The starting design is a 63-residue minibinder that lies against an SRPBCC family protein from Actinomycetota.

Target sequence: MWYMKSVTVSIDVPQTPEQVYDFLDVMAHHERFTDHYLTDWRYSGPGRGIGSCATVTATLAGTKTDVTIEVVEADAPRRLVEHNVSAAGRRQAHGTYTISPTRTGGSLVSFTYAWTRAPLSERLLAPLVRATMQRANRTVMQRLATELARHASLPAPDRAASRAVPPLSAGVGRRPGNFRSSGPRRPPR

Starting binder: MKYLFETAEELKRFALTIYKEAGGDFEKTKAEFEEDLDFLAANGAVDPELAEESKKNIEKYVR

The binder's opening loop and first two helices cover a largely hydrophobic stretch of the target, from L120 to V129. Binder D36 hydrogen-bonds to target S121, while binder E21 and E35 form salt bridges with target R123 and R90, respectively.

Every structure and binding effect described here is computed, not measured. Each design mutates the best sequence so far, called the parent sequence.

## Design 1: N43Q

Is N43Q expected to increase the binder's affinity for the target? Yes, an increase is expected.

In helix 2, N43 touches only target L128. Glutamine keeps that contact, reaches target L125 and hydrogen-bonds to the backbone of target A61, probably thanks to its extra methylene. Elsewhere, binder I18 meets target L120, and binder D36 bonds to the backbone of target S121. N43Q joins the parent sequence.

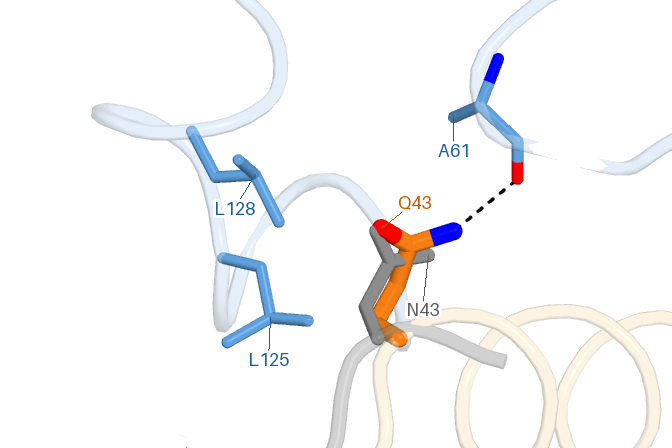
N43Q with target A61, L125 and L128, showing the old side chain in gray, the new one in orange and target residues in blue. The close-ups each come from a single predicted structure, whose polar contacts are dashed; the text follows the consensus of the predictions, so the two can differ.

## Design 2: I18W+E32Q

Does I18W+E32Q make the binder stickier? No, it is predicted to be far less sticky.

I18 in helix 1 rests on target L120. E32 in helix 2 lies against target R90 and P119 and hydrogen-bonds to the L120 backbone. The variant cannot be placed reliably, so its contacts are unknown. Tryptophan may be too bulky here, but either mutation could be responsible. Neither is kept.

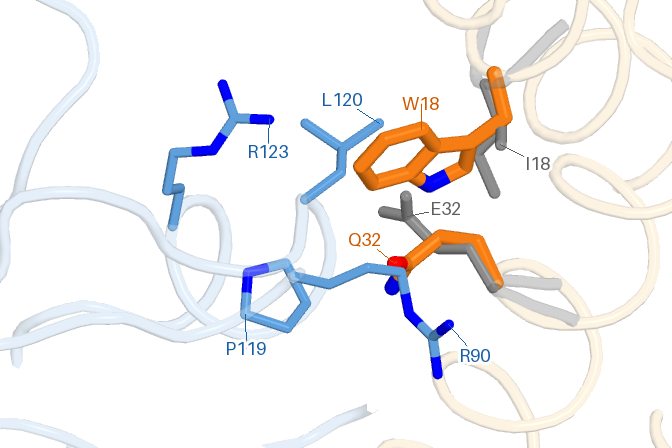
I18W+E32Q with target R90, P119, L120 and R123.

## Design 3: E32W+F39S

If you try E32W+F39S, what outcome for binding do you anticipate? A large decline is predicted.

F39 in helix 2 covers target S121, E122, L125 and V129. Serine is probably too small to replace that ring, while tryptophan may disturb the binder's fit beside target R90. No dependable structure emerges to distinguish these possibilities, and the parent sequence stands.

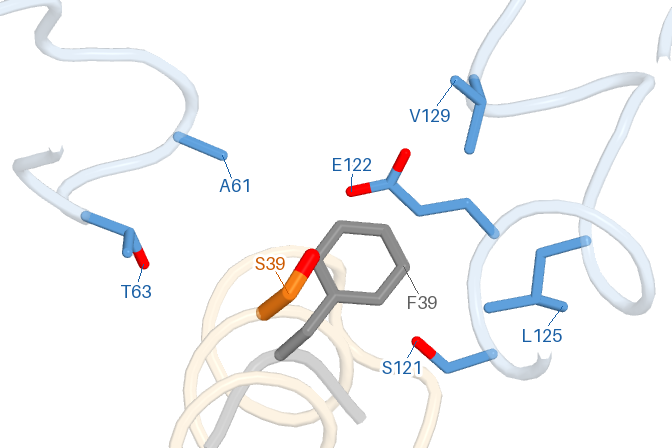
F39S with target A61, T63, S121, E122, L125 and V129.

## Design 4: F14Y+Q43M

Does F14Y+Q43M bind more tightly or more loosely than the parent sequence? Much more loosely, according to the prediction.

In helix 1, Y14 keeps phenylalanine's contacts with target L120 and L124, but trades packing against target S121 for a hydrogen bond to its backbone. M43 still touches target L125 and L128 but, lacking an amide, loses the bond to target A61. Binder I18 and E32 also let go of target L120. The cost could come from either mutation, and both are dropped.

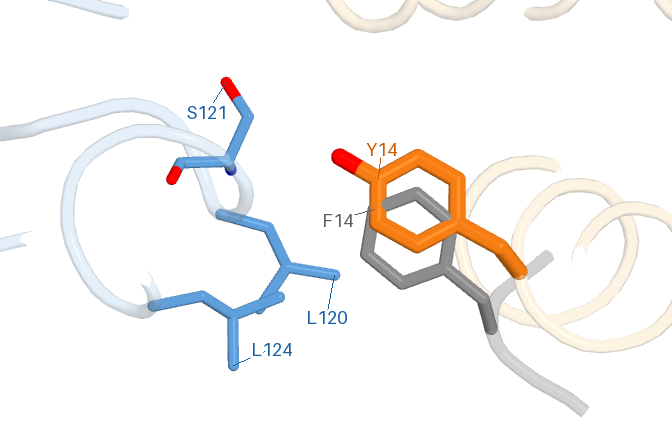
F14Y with target L120, S121 and L124.

## Design 5: M1Y+F39Y

Were the binder to carry M1Y+F39Y, how would it fare against the target? It is expected to fare far worse than the parent sequence.

M1, in the opening loop, shares target L125 with binder F39. The variant's position is too uncertain to reveal new contacts. A hydroxyl at 39 may fit poorly, or a rigid ring at 1 may interfere. Neither mutation is retained.

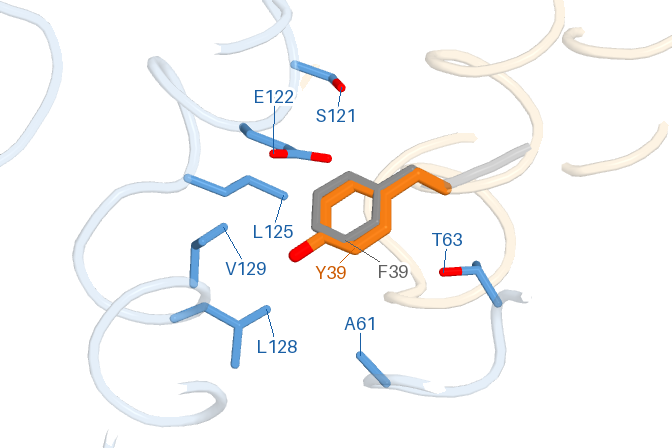
F39Y with target A61, T63, S121, E122, L125, L128 and V129.

## Design 6: T7S+Q43N

Is T7S+Q43N deleterious to binding? Yes, it is computed to be deleterious.

Binder loop position 7 has no lasting target contact with either side chain. N43 keeps the bond to target A61 this time, yet loses target L125, while binder F39 picks up target T63. This suggests that glutamine's reach matters beyond its hydrogen bond, although T7S may contribute. The parent sequence is unchanged.

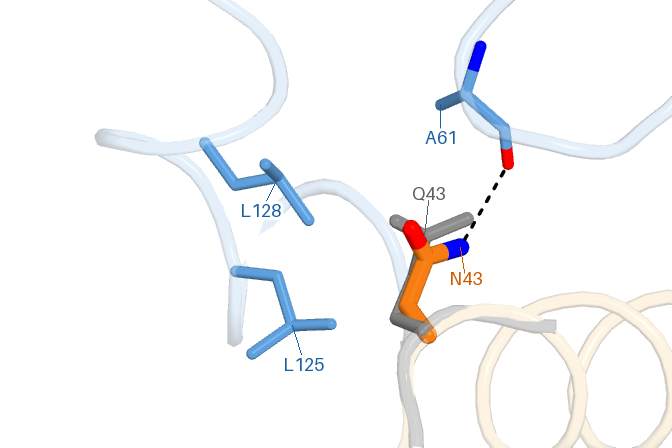
Q43N with target A61, L125 and L128.

## Design 7: T17D+E32Y

Is T17D+E32Y expected to increase affinity? Yes, a gain is expected.

In helix 1, D17 only grazes target L120, where threonine sits snugly. Y32 lies against target R90 but gives up glutamate's contacts with target P119 and L120. Binder E21 switches its salt bridge from target R123 to R90, and binder D36 pairs with R90 too. This gathering around the arginine may outweigh the losses, which include binder I18's contact with target L120 and binder E35's bridge to target R91. Neither mutation can be credited alone, and both are carried forward.

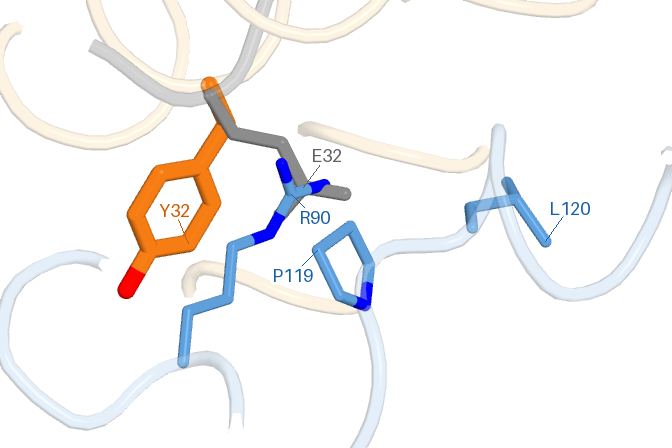
E32Y with target R90, P119 and L120.

## Design 8: E35L+F39I

Does E35L+F39I make the binder stickier? No, it is modelled as much less sticky.

In helix 2, leucine cannot maintain E35's salt bridge to target R90 and merely brushes target A87, R90 and P119. I39 retains target S121 and E122 but misses L125. Both losses plausibly hurt, despite a new backbone hydrogen bond between binder Y32 and target R90. The pair is discarded.

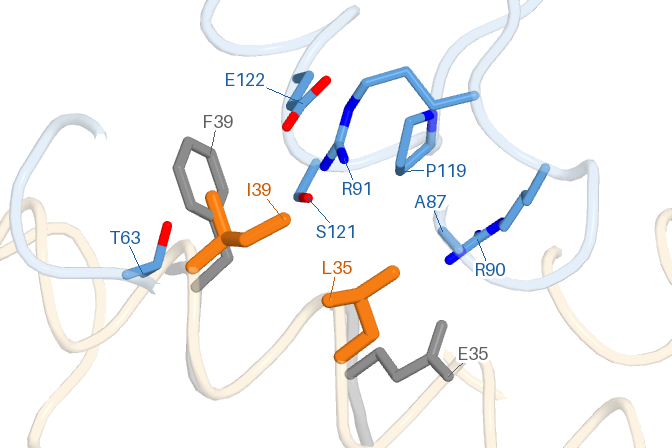
E35L+F39I with target T63, A87, R90, R91, P119, S121 and E122.

## Design 9: L40H

What would you anticipate for binding with L40H? The prediction is a steep decline.

L40 in helix 2 nestles against target S121 and L125. The variant has no trustworthy bound arrangement, but a polar, rigid histidine probably substitutes poorly for leucine beside a hydrophobic partner. L40 stays.

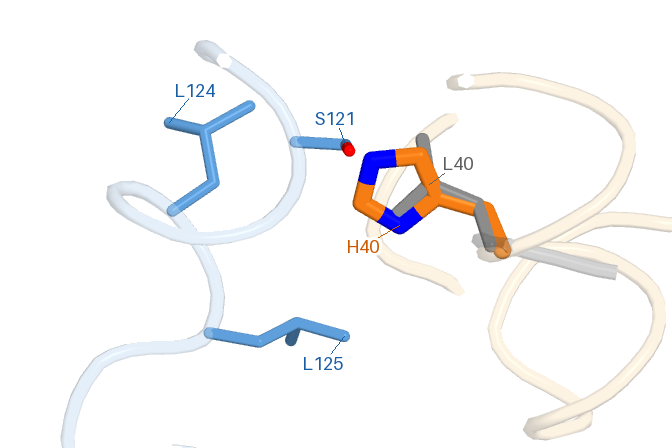
L40H laid onto the parent sequence's pose, with target S121, L124 and L125.

## Design 10: D36N+L40D

Can you tell whether D36N+L40D binds more tightly or more loosely than the parent sequence? Far looser binding is predicted.

D36 in helix 2 pairs with target R90 and hydrogen-bonds to the side chain and backbone of target S121. Asparagine removes its charge, while L40D introduces one beside nonpolar target L125. Either could be costly, but the new contacts cannot be established. Both mutations are set aside.

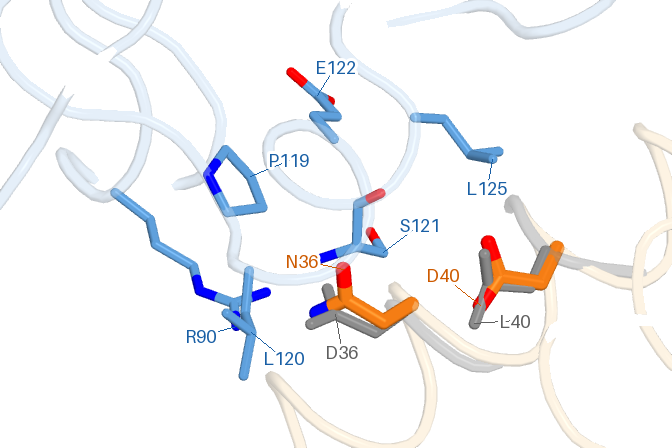
D36N+L40D laid onto the parent sequence's pose, with target R90, P119, L120, S121, E122 and L125.

## Design 11: L4F

Were the binder to carry L4F, how would it compare with the parent sequence? It is expected to bind less well.

L4 in the opening loop touches target L124 and L125, whereas F4 touches only L124. Branched leucine seems to fit between them better than a flat ring does, so L4 remains.

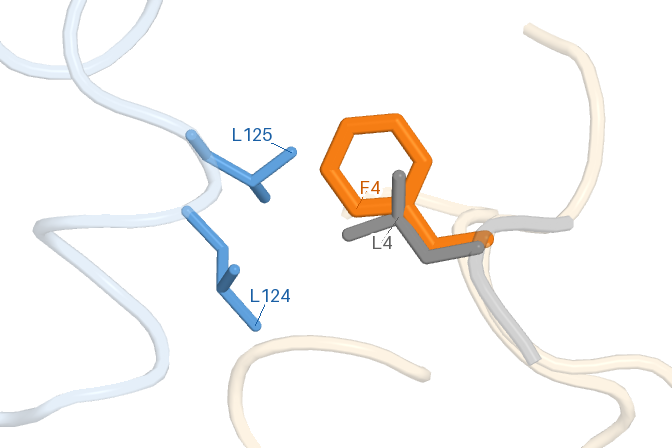
L4F with target L124 and L125.

## Design 12: F39K

Is F39K deleterious to binding? Yes, it is predicted to be severely so.

K39 still touches target S121 and forms a salt bridge with target E122. However, it loses phenylalanine's contact with target L125 and brings a positive charge near target R91. Binder Q43 also loses its bond to target A61. Lost packing and repulsion probably outweigh the new charge pair, and the mutation is rejected.

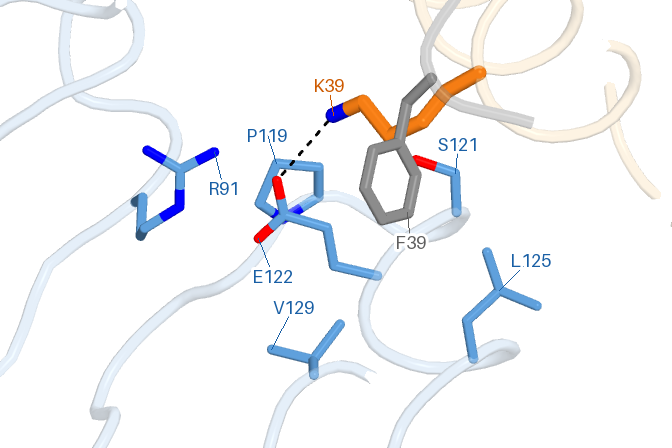
F39K with target R91, P119, S121, E122, L125 and V129.

## Design 13: Y19K+A42V

Is Y19K+A42V expected to raise affinity? Yes, a rise is expected.

Neither Y19 in helix 1 nor A42 in helix 2 consistently touches the target. The same holds for K19, but the larger V42 reaches target G62, whose lack of a side chain allows a close approach. Binder I18 also regains target L120. Valine offers the more visible explanation, though an indirect effect of lysine is possible. Both enter the parent sequence.

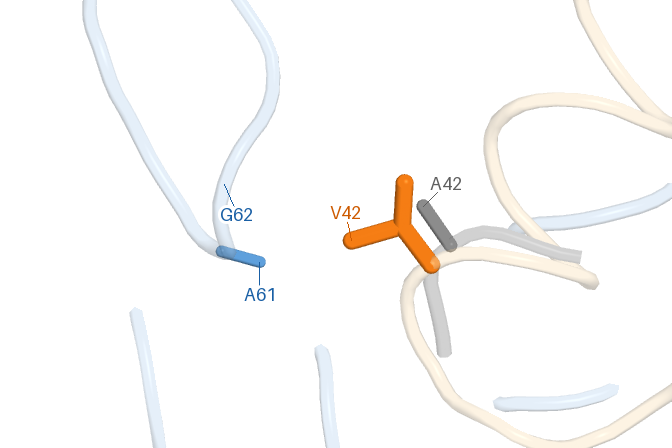
A42V with target A61 and G62.

## Design 14: E35L

Does E35L alone make the binder stickier? No, it is computed to be less sticky.

The salt bridge to target R90 disappears, and L35 finds no lasting partner. Binder F39 gains target V129, while binder I18 loses target L120. An acid appears to suit this position beside the arginine, and E35 stays.

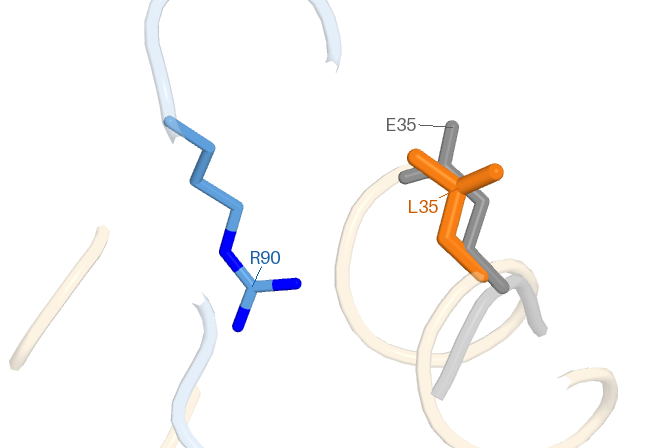
E35L with target R90.

## Design 15: F14Y+E21A

If you try F14Y+E21A, what happens to binding? A large decline is predicted.

Y14 preserves the contacts with target L120 and L124 and again bonds to the backbone of target S121. Binder D36 loses its own bond to that backbone, perhaps through competition. In helix 1, A21 forfeits the salt bridge to target R90. These effects cannot be separated, and neither mutation is kept.

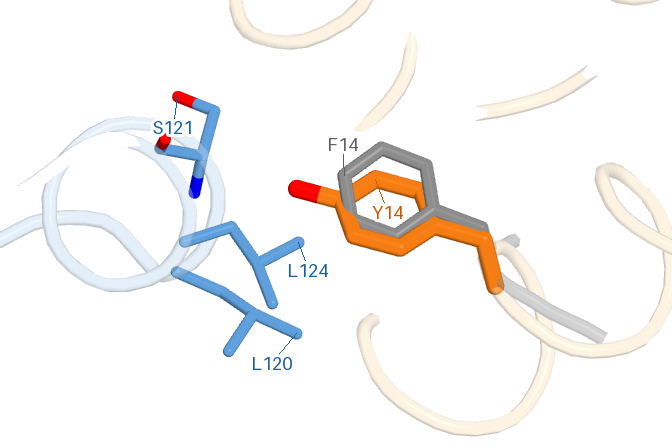
F14Y with target L120, S121 and L124.

## Design 16: F39I

Does F39I alone bind more tightly or more loosely than the parent sequence? Far more loosely, the computation suggests.

F39 spans target S121, E122 and L125, whereas the variant cannot be positioned with confidence. Isoleucine's failure to reach target L125 in design 8 suggests that the ring's shape matters as well as its hydrophobicity. F39 stays.

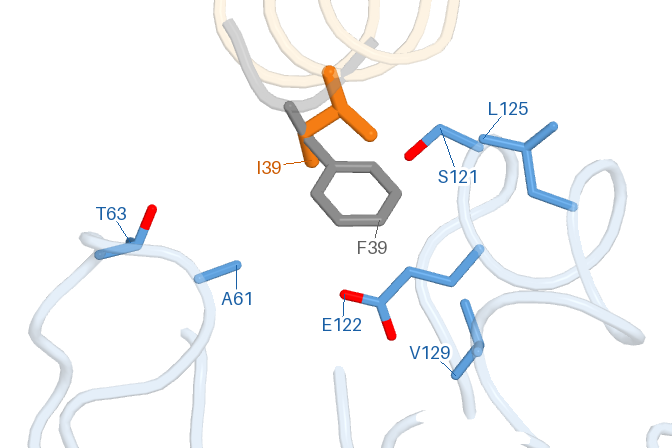
F39I with target A61, T63, S121, E122, L125 and V129.

## What the target wants

The best overall is design 13, which carries T17D+Y19K+E32Y+A42V+N43Q. Its interface is confidently modelled, and it is predicted to bind far better than the starting design.

Final binder: MKYLFETAEELKRFALDIKKEAGGDFEKTKAYFEEDLDFLAVQGAVDPELAEESKKNIEKYVR

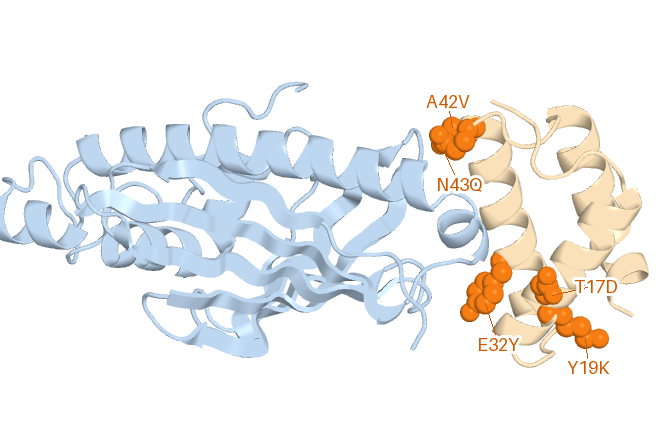
The final complex, with the target in pale blue, the binder in pale orange and side chains changed from the start as orange spheres.

The predictions favor hydrophobic cover for target L120, L124 and L125, notably from binder L4, F14, F39 and L40. Around target R90, they favor acids at binder positions 21, 35 and 36, with D36 also bonding to target S121, and Y32 alongside, tested only with T17D. Near target A61 and G62, they favor the long amide of binder Q43 and the compact V42, tested only with Y19K.

They argue most clearly against replacing binder F39, whether with lysine or isoleucine, and against polar side chains at 40. Phenylalanine at 4 and leucine at 35 carry smaller predicted costs. F14Y also looks risky, although it appears only in pairs: an added hydrogen bond or salt bridge may not repay the contacts lost along with it.